Tuning a nanobody against a KTSC domain-containing protein

The surface this nanobody covered in the starting model was mostly β-sheet, with an exposed strand edge and a patch of aliphatic side chains bordered by loops. It belongs to a KTSC domain-containing protein from Sphingobacteriaceae. All structures and binding effects here were computed, and none was measured in a laboratory.

Target sequence: MLKEATITLRGKTTTIKYIVVGVDKIDHAIVTWENGERTTFYKGLYGVKNRWETKDMPADLIDLLSEIFEKETPVQMDVDIYG

Starting nanobody: QVQLVESGGGLVQAGGSLRLSCAVSGRTSSINAMGWFRQAPGKEREFVAGILSVLGMTYVADSAKGRFTISRDNAKNSVYLQMDSLKPEDTALYYCAADAQDGGYIRFSADYDYYWGQGTQVTVSS

Here is the predicted structure of the unmutated complex.
Amino acid sequence: MLKEATITLRGKTTTIKYIVVGVDKIDHAIVTWENGERTTFYKGLYGVKNRWETKDMPADLIDLLSEIFEKETPVQMDVDIYG
Amino acid sequence: QVQLVESGGGLVQAGGSLRLSCAVSGRTSSINAMGWFRQAPGKEREFVAGILSVLGMTYVADSAKGRFTISRDNAKNSVYLQMDSLKPEDTALYYCAADAQDGGYIRFSADYDYYWGQGTQVTVSS
């Protein structure tokens, strides 16, 4: 089932529909915008952990969406933080 | 509960085609995704192709890309795997799988806790 989120960026609010999908170890998110267009974001596309990216998107949008998508994926315990 | 029955397997020569079918029954409205997996003797079960219930998007493993196509017929509660340009290395027991977990994350992976069919054998001779 598609999830919904309301995002606010630069004072403008929009609603997106999205789903997070994993194929083996490759995670991605498919977003449907209010105008019906779809965009796919890939986790770690450019090697940054937990960052969900696609081509030609502003960094502030990427950061905001990455937080949303990370909440849908299983929580990872990072045992290397202290050891 | 969800029940899955595969059919359409058989013996085929290399370069040939087969169409696998998966009939789905039970609580079909709870299914978020369907997939095909395969297991050759002595090998681990591997992902072949998957389809989302929402958006109808499909995914195909690299080994089958360009040769296999997954599709769904909602009226018949069935999922199909069209297999073209078959190779001897495609010989395996093919399983239909259904993901009915309630969440915002859909996963296509052989180690995931799907509802599984019993499998249909595909044998490709040279």

Numbering is sequential along each chain, with no antibody scheme. Target residues are labelled as such, and all others are the binder's. Initially, G104, I106 and F108 in CDR3 hydrogen-bonded to the target's backbone along the strand edge, while CDR2 covered the neighboring side chains. Each mutant was compared with the parent sequence, meaning the best design up to that point.

1. Changing M to I at position 57 and I to V at position 106 enhanced predicted affinity. Residue 57 in CDR2 still rested on target I30. Residue 106 kept its contact with target I19 and its backbone bonds to target V20 and G22, while F108 lost a backbone bond to target D24. These contacts did not explain the gain. Both mutations were carried forward.

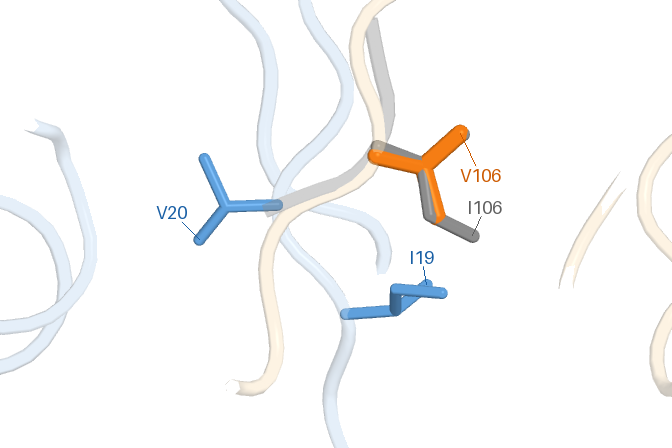
I to V at position 106 beside target I19 and V20, with the old side chain gray, the new one orange and target residues blue. In every panel, a dashed line is a polar contact in that particular model; the text counts only contacts that most of the models share.

2. Applied to the parent sequence, L to V at position 55, I to L at 57, G to T at 103 and Y to Q at 105 disfavored modelled binding. Y105 had lain against target V20, G22, T73 and P74 and hydrogen-bonded to target D27, whereas glutamine reached only target V20. The shorter V55 in CDR2 kept target R38 but lost target L2 and I30. Reduced packing probably outweighed a new salt bridge from R107 to target D27.

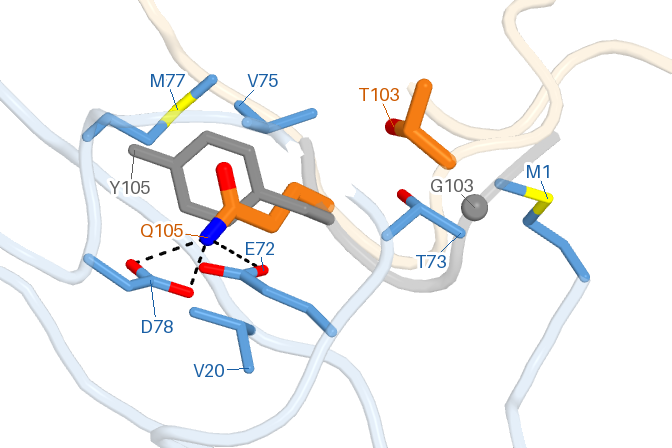
Y to Q at position 105 and G to T at 103, with target V20, E72 and T73.

3. According to the model, V to W at position 54 with Y to F at 105 likely had little effect on binding. W54 in CDR2 touched target M1 as well as L2. F105 kept target V20 and T73 but lost the other contacts, including the hydrogen bond to target D27. Either both changes were tolerated or they offset each other, and the parent sequence stayed.

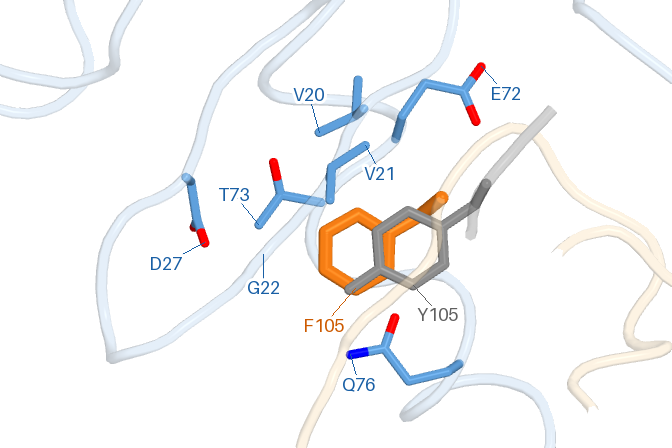
Y to F at position 105, with target V20, D27 and T73.

4. As a result of Y to N at position 59, G to T at 104 and R to M at 107, much predicted affinity was lost. The model could not place this mutant reliably. In the parent, Y59 in CDR2 covered target V21, V23 and H28 and hydrogen-bonded to that histidine. Asparagine is probably too small to do the same, though the CDR3 mutations may also have hurt.

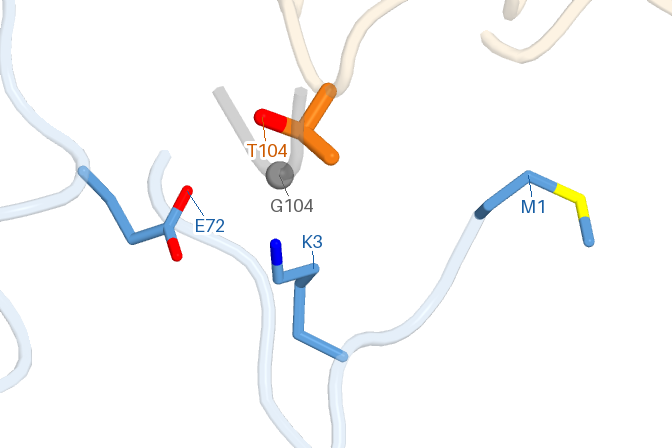
G to T at position 104, overlaid on the parent's pose near target M1, K3 and E72.

5. With I to N at position 57 and Y to K at 59, binding was expected to fall far below that of the parent sequence. No dependable complex emerged. Both original residues had covered largely nonpolar surface, including target I30, V21 and V23, where an amide and a charge would plausibly be costly to bury.

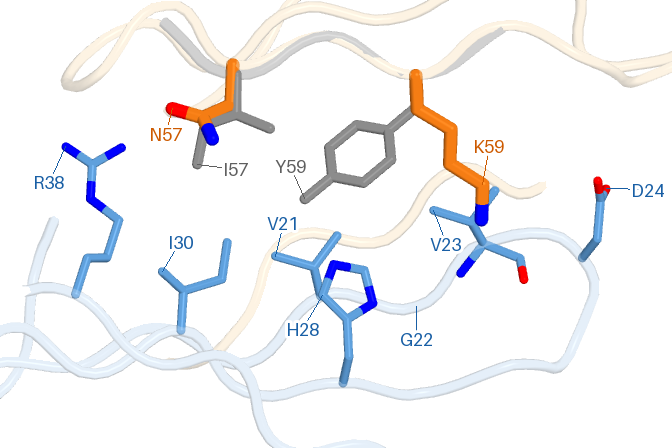
Y to K at position 59 and I to N at 57, overlaid on the parent's pose near target V23, H28 and I30.

6. Substituting L to R at position 52, L to W at 55, Y to W at 59 and D to V at 102 sharply reduced predicted affinity. The binding mode became uncertain. L52 had touched target V21, so a charge there, alongside two bulky tryptophans, may have spoiled the fit of CDR2 against the sheet.

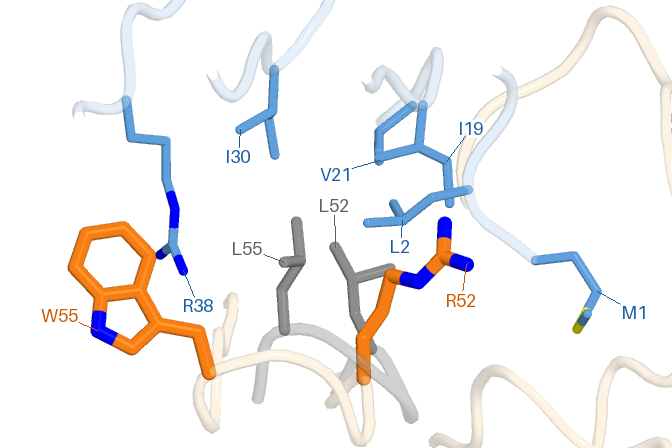
L to W at position 55 and L to R at 52, overlaid on the parent's pose near target L2, V21 and I30.

7. Introduced into the parent sequence, L to Q at position 52, D to T at 102 and G to Y at 104 strongly disfavored computed binding. There were no trustworthy new contacts to inspect. Glutamine may have been too polar for target V21, or the tyrosine ring may have disturbed the backbone bond from residue 104 to target V20.

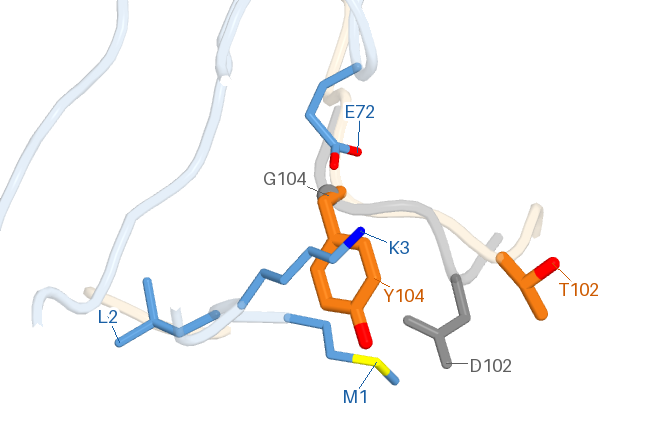
G to Y at position 104 and D to T at 102, with target M1, K3 and E72.

8. By the model's account, N to K at position 32, V to E at 54, G to R at 104 and Y to W at 114 likely enhanced binding. R104 kept glycine's backbone bond to target V20 and added a salt bridge to target E72. It also lay against target Y18 and hydrogen-bonded to it and to the backbone of target K3 and E4. Arginine suits such a site because its long, flexible stem ends in several hydrogen-bond donors. E54 stayed on target L2, bonded to its backbone and paired with target K17. These gains probably outweighed the losses, which included hydrogen bonds from N32 to target M1 and from Y105 to target D27. Neither K32 nor W114 made a consistent contact, but all four mutations were carried forward.

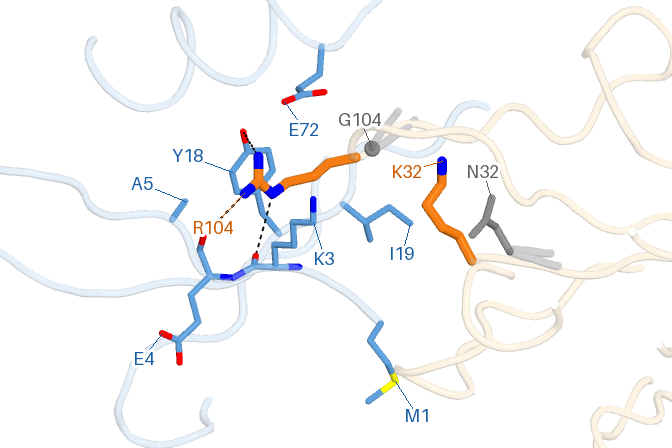
G to R at position 104 and N to K at 32, with target M1, K3, E4, Y18 and E72.

9. Following L to M at position 55, Y to D at 59, G to S at 103 and Y to F at 105, predicted affinity dropped steeply. The nanobody's placement was unresolved. Since F105 had been tolerated in mutant 3, the likelier cause was D59, which replaced the ring over target V21 and V23 with a short, charged group.

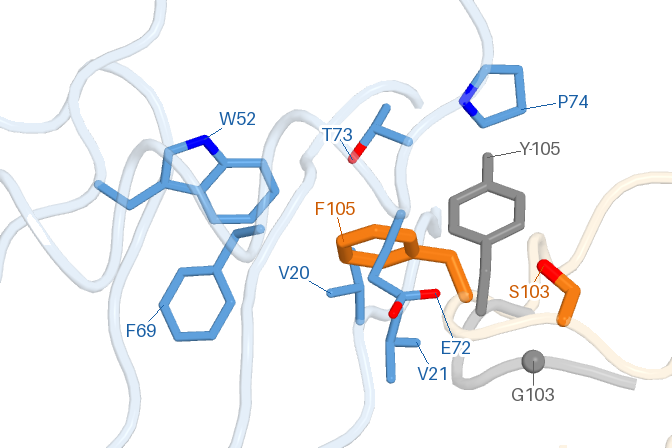
Y to F at position 105 and G to S at 103, overlaid on the parent's pose near target V20, E72 and P74.

10. For the mutant with Y to L at position 105 and V to A at 106, binding was expected to decrease greatly. It gave no convincing complex. Y105 had spanned target V20, E72, T73 and P74, and V106 had covered target I19 and V21. Shrinking both probably removed packing that supported the backbone pairing.

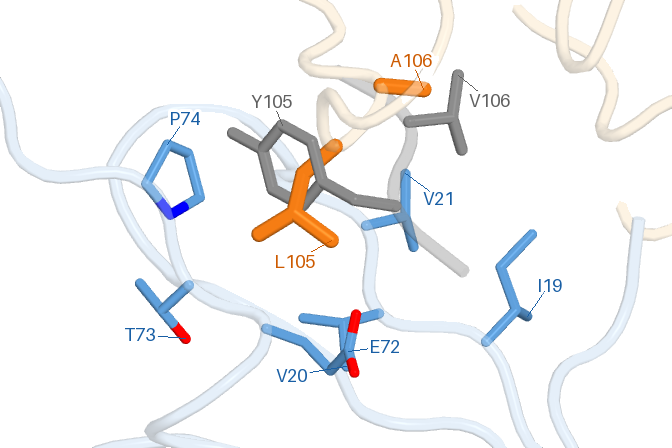
Y to L at position 105 and V to A at 106, with target I19, V20, V21 and P74.

11. The combination of I to S at position 57, Y to Q at 59, G to E at 103 and R to P at 107 greatly reduced modelled affinity. With no reliable structure, two explanations remained plausible. CDR2 lost its hydrophobic cover for target I30, V21 and V23, and proline may have distorted CDR3 beside target G22.

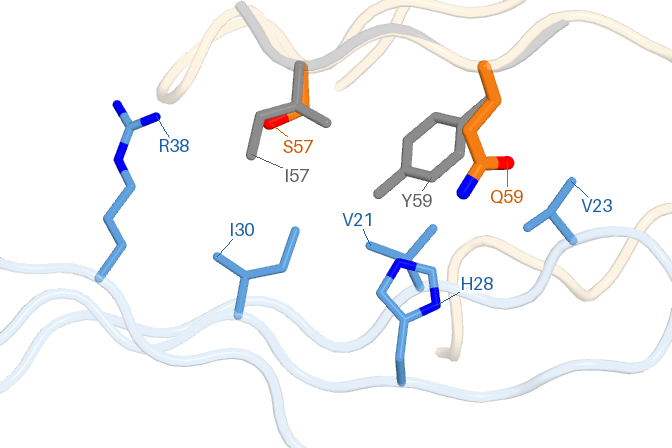
Y to Q at position 59 and I to S at 57, overlaid on the parent's pose near target V21, H28 and I30.

12. Applied to the parent sequence, L to Y at position 52, L to K at 55, G to L at 103 and F to Y at 108 heavily disfavored predicted binding. The model settled on no clear arrangement. L52, L55 and F108 had together covered target I19, V21, V23 and I30, and their replacements may have been too large or polar for that patch.

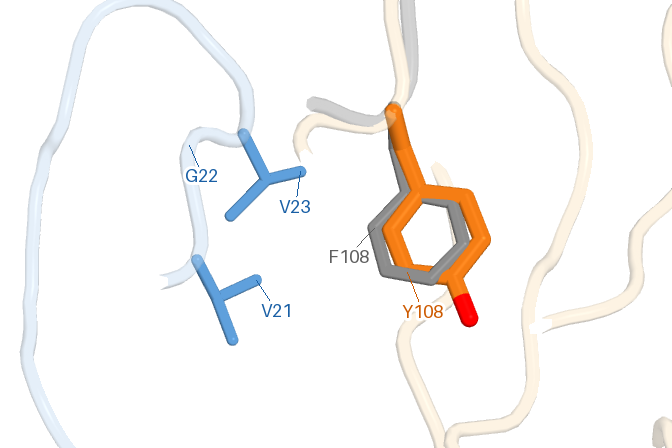
F to Y at position 108, overlaid on the parent's pose near target V21, G22 and V23.

13. Going by the model, L to K at position 52, Y to F at 105, R to S at 107 and F to E at 108 likely diminished binding severely. The docking was uncertain. L52 and F108 had both contacted target V21, so putting charges at these nonpolar contacts was the most plausible cause.

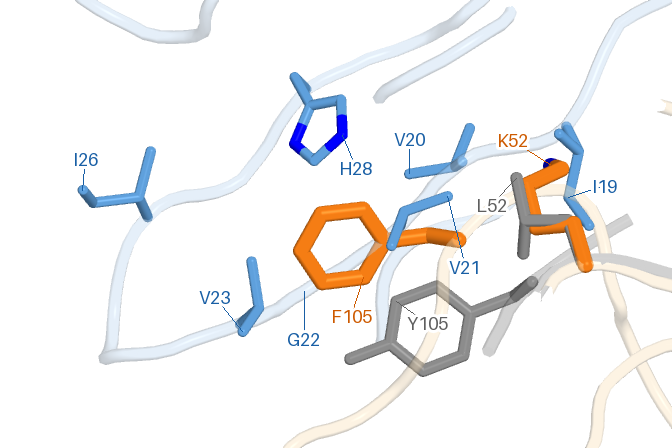
Y to F at position 105 and L to K at 52, overlaid on the parent's pose near target I19, V20 and V21.

14. As a result of L to I at position 52, A to Q at 100 and G to T at 103, predicted affinity was gained. I52 kept target I19 but gave up target V21. Like their predecessors, Q100 made no stable contact and T103 only grazed target E72. The benefit may have been indirect, since K32 in CDR1 now reached target I19, L55 regained target L2, and D102 formed a salt bridge with target K3. All three mutations were carried forward.

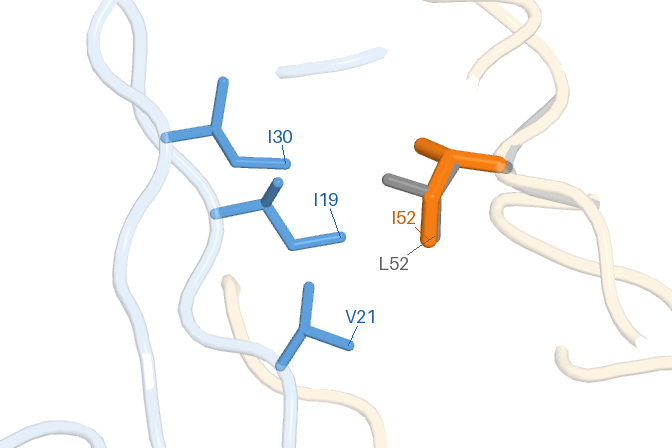
L to I at position 52, with target I19, V21 and I30.

15. With S to K at position 30, Y to R at 105 and F to I at 108, binding was expected to fall well below the new parent's. No pose could be trusted. S30 had only brushed target M1, so the loss more likely came from removing two CDR3 rings, one over target V20 and P74 and the other over target V21 and V23.

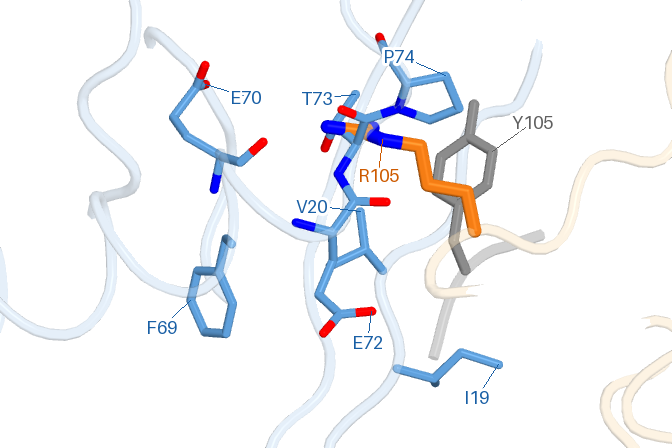
Y to R at position 105, overlaid on the parent's pose near target V20, E72 and P74.

16. Changing I to Y at position 57, Y to R at 59, V to P at 106 and R to I at 107 drastically reduced computed affinity. The interface was left undefined. Proline lacks a backbone NH and probably could not keep both of valine's bonds to target V20 and G22. Losing Y59 may have compounded this.

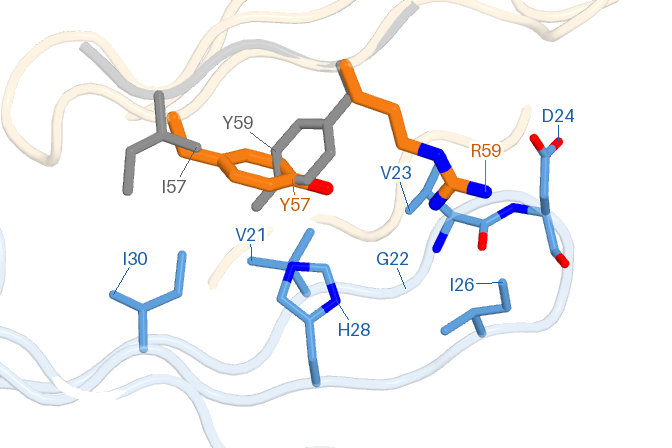
Y to R at position 59 and I to Y at 57, overlaid on the parent's pose near target V23, H28 and I30.

17. Made in the parent sequence, E to P at position 54, D to N at 102 and T to A at 103 strongly disfavored modelled binding. None of the new residues held a contact, so the salt bridges to target K17 and K3 vanished, as did the bond to the backbone of target L2. R104 also lost its bonds to the backbone of target E4 and V20. New packing elsewhere apparently could not replace this polar network.

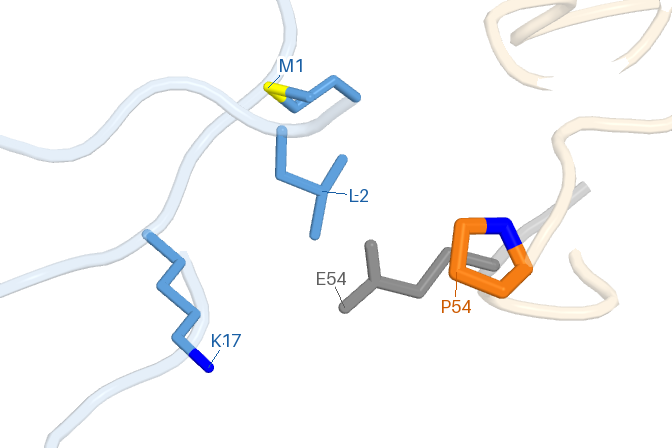
E to P at position 54, with target M1, L2 and K17.

18. From what the model said, S to R at position 30, K to V at 32, Y to I at 105 and R to Y at 107 likely diminished binding by a wide margin. I105 touched target V20 and V21 but no longer reached target E72, T73 or P74, while Y107 simply stayed on target G22. The salt bridges from E54 and D102 also disappeared. These losses probably outweighed small gains such as V32 meeting target M1.

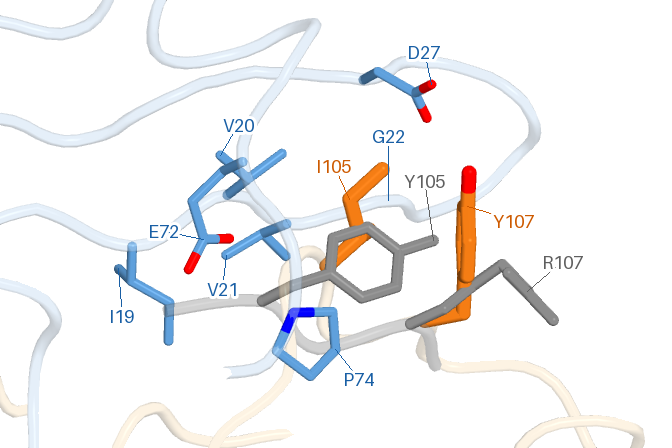
Y to I at position 105 and R to Y at 107, with target V20, G22, E72 and P74.

The best design overall was mutant 14, which also carried the mutations of mutants 1 and 8. It was predicted to bind far better than the starting nanobody, with a confidently modelled interface.

Final sequence: QVQLVESGGGLVQAGGSLRLSCAVSGRTSSIKAMGWFRQAPGKEREFVAGIISELGITYVADSAKGRFTISRDNAKNSVYLQMDSLKPEDTALYYCAADQQDTRYVRFSADYDWYWGQGTQVTVSS

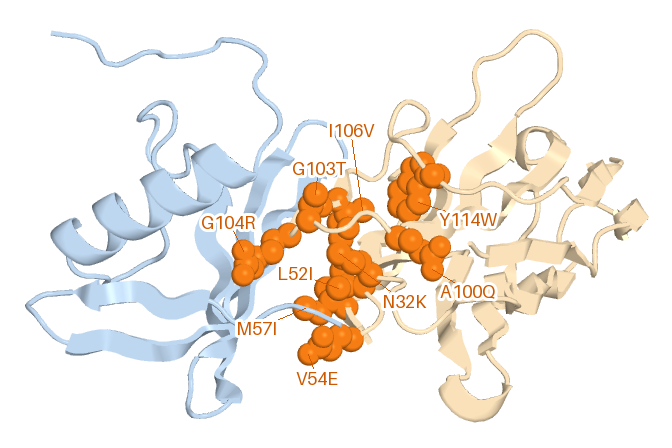
The final complex, with the target pale blue, the binder pale orange and side chains that differ from the start as orange spheres.

For this target, the predictions favored a CDR3 whose backbone at positions 104, 106 and 108 paired with target V20 and G22. They preferred an aromatic ring at 105, a branched aliphatic residue at 106 and phenylalanine at 108. Over target I19, V21, V23 and I30, they favored nonpolar cover from F47, I52, L55, I57 and Y59. At the rim they favored complementary charges, with R104 facing target E72, E54 facing target K17 and D102 facing target K3.

The predictions argued against replacing Y59 or F108, placing polar or charged residues at 52, losing the ring at 105, and putting proline at 54, 106 or 107. Every mutant carried several mutations, so each of these single-position preferences remains an inference.